# Mutating a minibinder against monooxygenase ydhR

The target is the bacterial monooxygenase ydhR.

Target sequence: MAVVLQVDFSMPAEMLGEALSKSAVGLAESINQEPGFISKIWTENLETKEAGGIYLFTDRDSAERYWQMHKQRIASFGVTQANCKIFDINLPLTLITHGQVS

Starting binder sequence: SEEIERELRKLERMMRIIQQMIINFQRELEKLRAMGGSPKVNDYYDGFSHFLEVAIGIYNYFLDKYNKVKAQQ

Here is the predicted structure of the unmutated complex.
Amino acid sequence: MAVVLQVDFSMPAEMLGEALSKSAVGLAESINQEPGFISKIWTENLETKEAGGIYLFTDRDSAERYWQMHKQRIASFGVTQANCKIFDINLPLTLITHGQVS
Amino acid sequence: SEEIERELRKLERMMRIIQQMIINFQRELEKLRAMGGSPKVNDYYDGFSHFLEVAIGIYNYFLDKYNKVKAQQ
């Protein structure tokens, strides 16, 4: 059953928006090759100085594996606190609201 | 002008911060290389390499802005 991975972490606002969009194309392309990866919505909030993503994975093990590797990489970026949650999907309600699960 | 000089100093500060991130990523890549190859170590190396590419890209983004602002002097 597909799961949602929610991630957010602090990032200077100057590094977000256009700076990130132009600079992270290779990273974004590489994520398409992660085992179990379905999709990612790249999220940011310049007022709160946060970056992150809403990911969809085919299964919980794939999401957990990705997060274990990813959290070490963002720690090297200087991030000291990151939020991560993995959710199961309420499929009947999601389909009523036209949610993408694949 | 004072505004141009202030903007140049802000851009220089951002580039110095990013340069330190690049150095930190390069250091982590050296540690991973020294551990020798395994599937897990190679995956970590590839992930850090992509983050290094992001940091270099952001540096170049600010450098381009710096050069454009400096040309206004």

Nothing here comes from an experiment: all structures and effects on binding are a model's predictions.

## I18A

Is predicted binding to the target lower or higher after I18A?

Much higher. Binder Ile18, on helix 1, rests against target Met15, which alanine only grazes. Met15 also trades contact with binder Met14 for contact with binder Phe62, so the smaller side chain may let it settle more comfortably. This mutant becomes the working design.

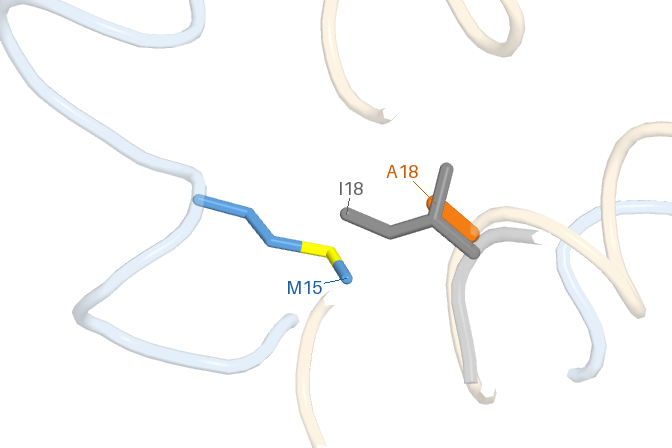
I18A beside target Met15, with the old side chain gray, the new one orange and the target's residues blue. In every panel, a dashed line is a polar contact in that particular model; some don't hold up in repeat predictions, and the text doesn't count them.

## K10Y and Y61I

In which direction do K10Y and Y61I shift predicted affinity?

Sharply downward. Binder Tyr10 gains a hydrogen bond to target Glu14. Ile61 still meets target Ala19 and Lys22 but lacks tyrosine's hydrogen bond to Glu18, and binder Gly57 loses its backbone bond to target Ser23. These losses plausibly outweigh the gain, though neither mutation is tested alone. Neither is kept.

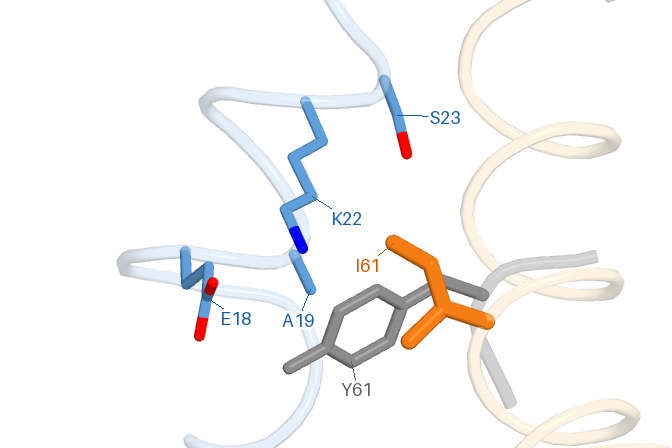
Y61I with target Glu18, Ala19, Lys22 and Ser23.

## H50L

Would the H50L mutant bind less well than the working design?

No, it is predicted to bind about as well. Leucine lies against target Leu27 and Ser30 as histidine does, suggesting that this spot on helix 2 has no need of a polar ring. The binder keeps His50.

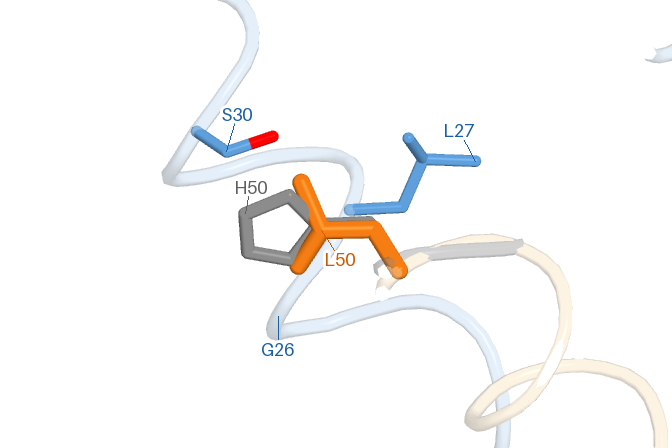
H50L with target Gly26, Leu27 and Ser30.

## G47L

Assume G47L is introduced. Is binding predicted to drop?

Yes, it is. Binder Gly47 only brushes target Arg73, while leucine reaches target Met69. An added contact does not explain a loss, but the bulky side chain may be hard to accommodate here. Glycine stays.

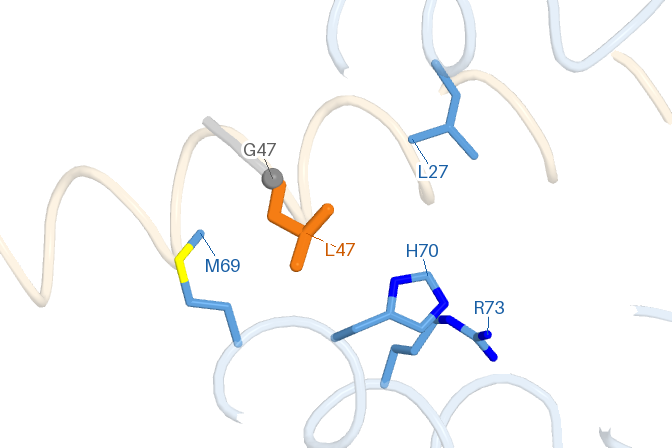
G47L with target Leu27, Met69, His70 and Arg73.

## D43L and H50S

Do D43L and H50S improve recognition of the target?

No, predicted recognition is unaffected. The binder gives up Asp43's salt bridge to target Arg65, and Ser50 scarcely reaches target Leu27 and Ser30. A new backbone hydrogen bond between binder Gly47 and target Arg73 may compensate. Neither mutation is carried forward.

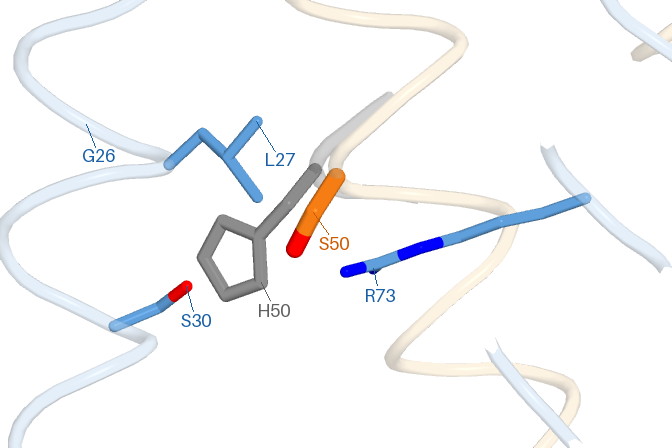
H50S with target Leu27, Ser30 and Arg73.

## F51A and I58L

Is modelled binding lower or higher after F51A and I58L?

Higher. Binder Ala51 keeps phenylalanine's contacts with target Arg73 and Phe77 but loses Leu27 and His70. Binder Leu58 retains the contact with target Met15 and the backbone hydrogen bond to Ser23, and now also nestles against Ala19 and Ser23.

Elsewhere, binder Gly47 gains a backbone bond to target Arg73 and binder Val54 meets target Phe77, although binder Asp43 comes near the like charge of target Glu34. Helix 2 may sit more snugly, but the credit cannot be divided between the mutations. Both join I18A in the working design.

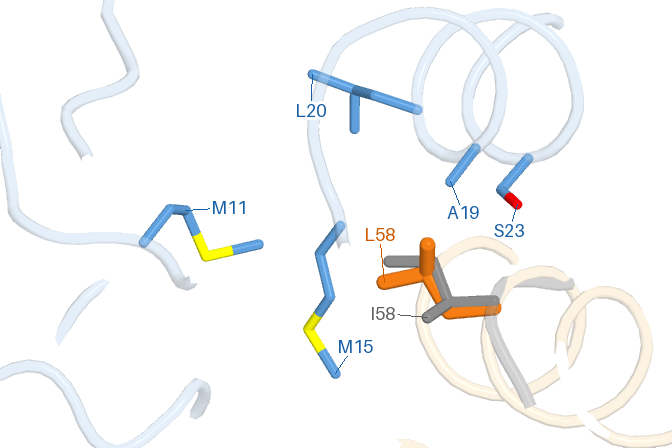
I58L with target Met11, Met15, Ala19, Leu20 and Ser23.

## F25A and E28N

Which way do F25A and E28N move affinity?

Neither way, by prediction. Binder Phe25 covers target Arg73, Ser76 and Phe77, whereas alanine just skims Ser76, as binder residue 28 does before and after. The ring seems to contribute less than its contacts suggest. The working design is unchanged.

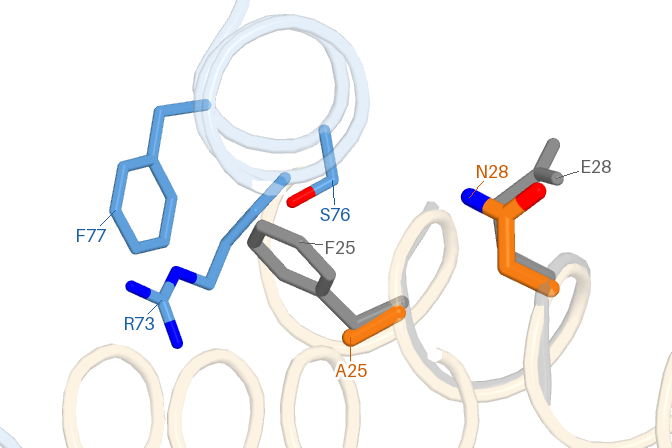
F25A and E28N with target Arg73, Ser76 and Phe77.

## M14L

Would the M14L mutant bind less well than the working design?

No, it is expected to do about as well. Leucine keeps methionine's contact with target Glu14 but not Met15, and binder Lys10 slips away from Glu14. These contacts appear to matter little. The binder retains Met14.

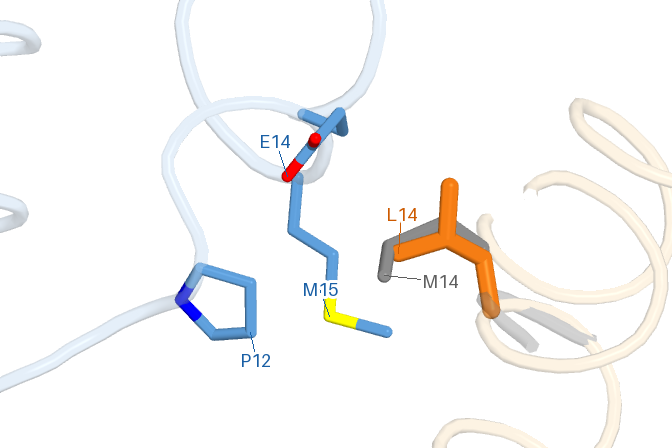
M14L with target Pro12, Glu14 and Met15.

## F48M

Suppose F48M is introduced. Is binding predicted to fall?

No, it is predicted to stay level. Methionine loses the ring's contact with target Met69 but still lies along Gln72 and Arg73, where a flexible nonpolar chain seems sufficient. Binder Phe48 stays.

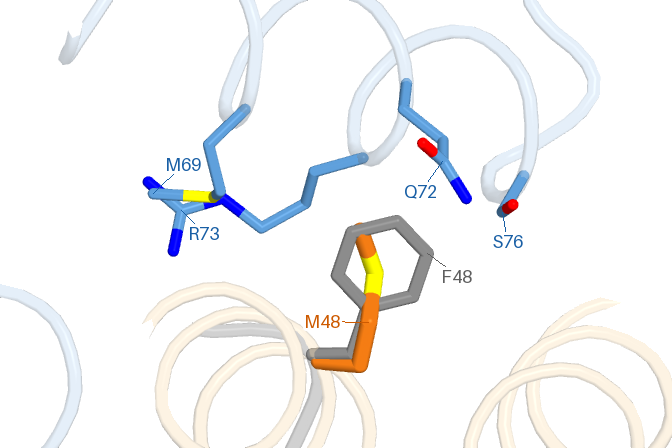
F48M with target Met69, Gln72, Arg73 and Ser76.

## A51Y and Y61E

Do A51Y and Y61E confer better recognition of the target?

No, predicted recognition worsens greatly. Binder Tyr51 adds contact with target Leu27 and a hydrogen bond to His70. Binder Gly47 loses its bond to target Arg73, and binder Asp43 no longer sits near target Glu34, so the large ring may push helix 2 outward.

Binder Glu61 forms a salt bridge with target Lys22 but loses the hydrogen bond to Glu18, which its charge could repel. Either mutation or both may be responsible, and both are dropped.

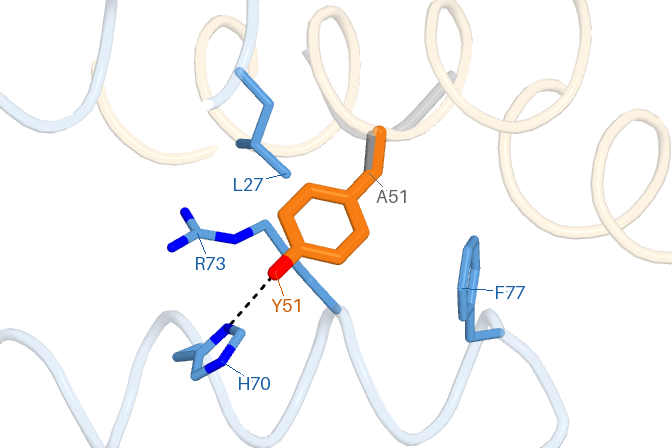
A51Y with target Leu27, His70, Arg73 and Phe77.

## H50Q and Y61K

Is computed binding lower or higher after H50Q and Y61K?

Much lower. In the working design, His50 touches target Leu27 and Ser30, and Tyr61 engages target Glu18, Ala19 and Lys22. The mutant cannot be placed reliably on the target, so its contacts are unknown. Since position 50 tolerates other replacements, losing Tyr61 is the likelier cause. Neither mutation is kept.

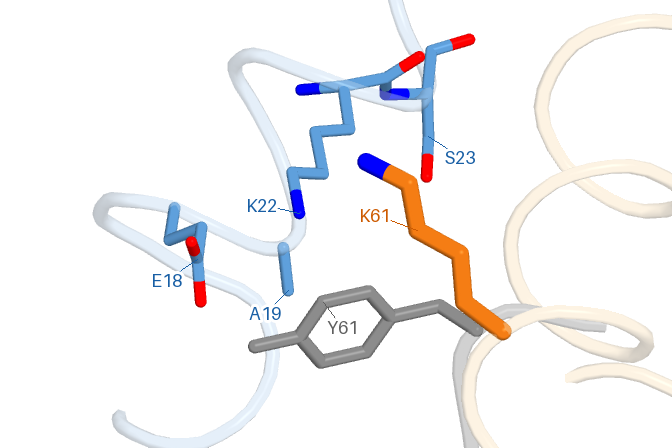
Y61K, laid onto the working design's pose, with target Glu18, Ala19, Lys22 and Ser23.

## K10T and F25D

In which direction do K10T and F25D shift affinity?

In neither; predicted affinity holds steady. Binder Thr10 touches target Glu14 as lysine does. Binder Asp25 exchanges the ring's broad contact for a hydrogen bond to target Ser76, which may offset the lost packing. The pair is not adopted.

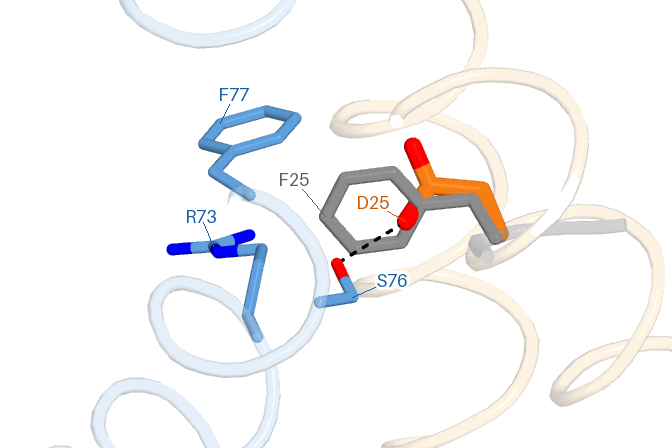
F25D with target Arg73, Ser76 and Phe77.

## G47S

Would the G47S mutant bind less well than the working design?

No, modelled binding is about the same. Serine preserves the backbone bond to target Arg73 and adds contact with Met69, while binder Asp43 is no longer close to target Glu34. A small side chain seems to fit where leucine, in an earlier working design, does not. The binder keeps Gly47.

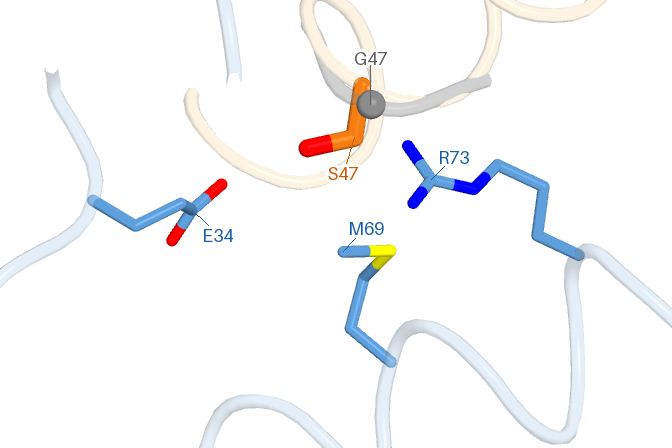
G47S with target Glu34, Met69 and Arg73.

## K10I and Y61G

Assume K10I and Y61G are introduced. Is binding predicted to drop?

Yes, a drop is predicted. Binder Ile10 maintains contact with target Glu14, but Gly61 has no side chain to offer target Glu18, Ala19 or Lys22. Binder Gly57 also loses its backbone bond to target Ser23. The missing tyrosine is the more plausible cause, and both mutations are discarded.

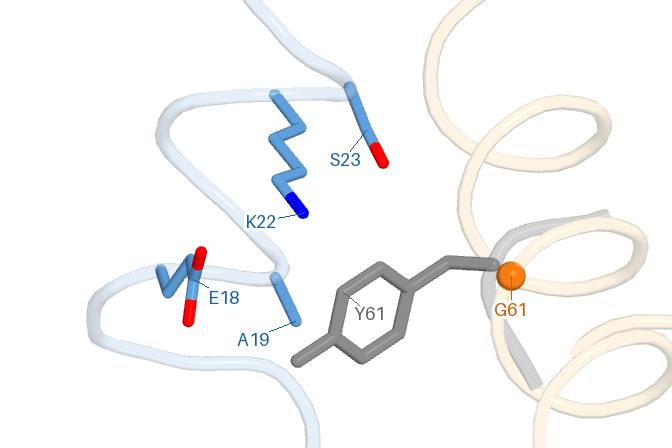
Y61G with target Glu18, Ala19, Lys22 and Ser23.

## F25V and E53P

Do F25V and E53P improve recognition of the target?

No, computed recognition is essentially unchanged. Of the ring's target partners, binder Val25 keeps only Phe77, which binder Ala55 now also meets. Binder residue 53 hardly reaches the target as either glutamate or proline. Proline often strains a helix, yet no net cost shows here. Neither mutation is carried forward.

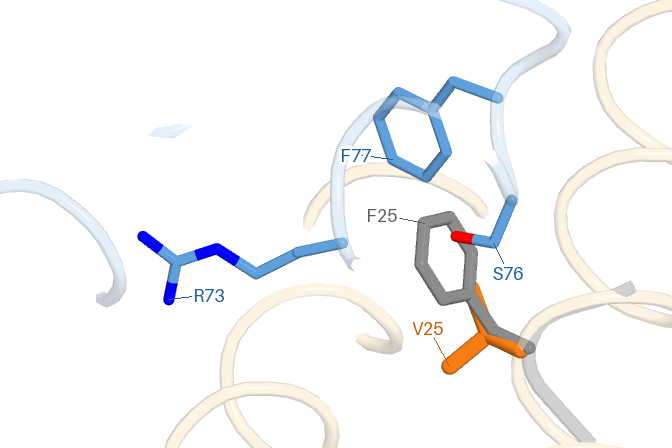
F25V with target Arg73, Ser76 and Phe77.

## H50M and K65H

Is predicted binding lower or higher after H50M and K65H?

Neither; it is essentially the same. Binder Met50 takes over histidine's contacts with target Leu27 and Ser30, and binder residue 65 makes no lasting contact in either form. The working design stands.

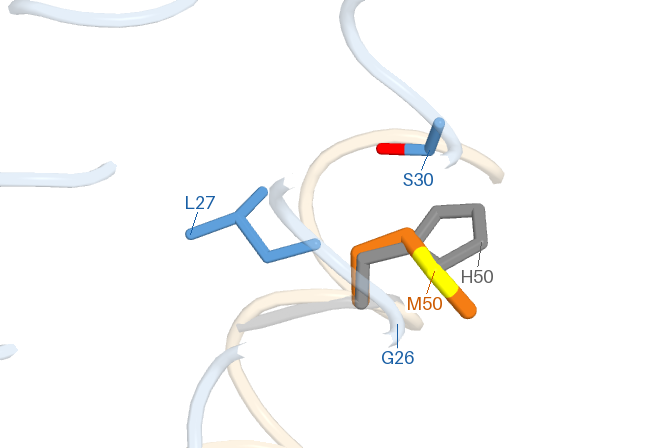
H50M with target Gly26, Leu27 and Ser30.

## I17M

Which way does I17M move affinity?

Neither way; it is expected to stay level. Binder Ile17 leans on target Met15, while methionine reaches target Pro12 instead, apparently an even exchange of nonpolar contacts. Isoleucine stays.

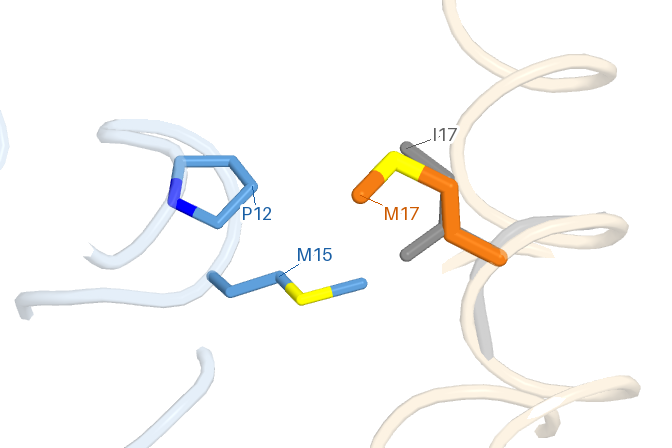
I17M with target Pro12 and Met15.

## F48H

Would the F48H mutant bind less well than the working design?

No, it is predicted to bind about as well. Like methionine at this position, histidine keeps phenylalanine's contacts with target Gln72 and Arg73 and loses Met69, again suggesting that this last contact is dispensable. The mutation is not kept.

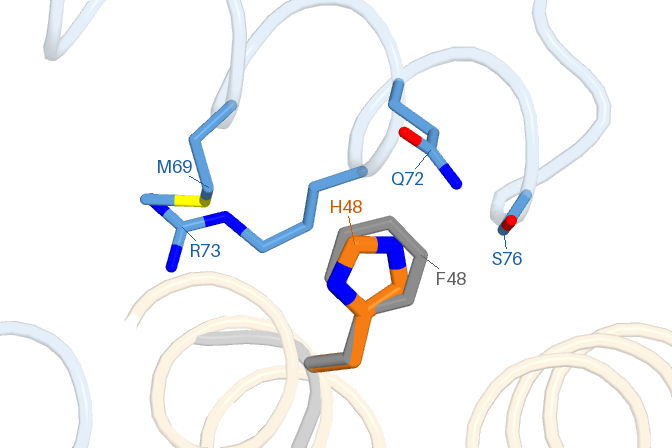
F48H with target Met69, Gln72, Arg73 and Ser76.

## The resulting design

The best design overall carries I18A, F51A and I58L, and is predicted to bind far better than the starting binder.

Final sequence: SEEIERELRKLERMMRIAQQMIINFQRELEKLRAMGGSPKVNDYYDGFSHALEVAIGLYNYFLDKYNKVKAQQ

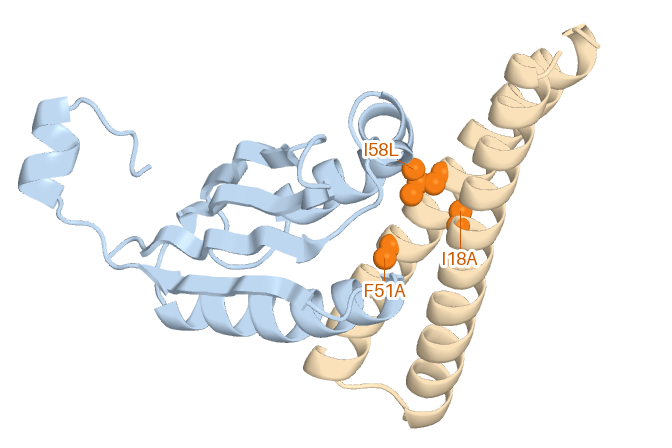
The final complex, with the target pale blue, the binder pale orange and the side chains changed by I18A, F51A and I58L as orange spheres.

## What ydhR wants from a binder

The predictions favor a close-fitting, largely nonpolar face over target Met15, Leu27 and Phe77. Alanine suits binder position 18, and Ala51 with Leu58 is favored as a pair. Binder Met21, Val54 and Phe62 complete this face, though none is varied. Backbone hydrogen bonds link binder Gly47 to target Arg73, and binder Gly57 and Leu58 to target Ser23.

Tyrosine is favored at binder position 61, where it lies across target Glu18, Ala19 and Lys22 and hydrogen-bonds to Glu18. Every mutant lacking it fares worse, although each carries a second mutation. Binder positions 14, 17, 25, 48 and 50 accept alternatives without predicted gain.

The predictions argue against replacing binder Tyr61, against a bulky residue at position 47, where glycine or serine serves, and more tentatively against a large ring at 51. On this target, a small side chain that leaves its neighbors room can do better than a large one that touches more.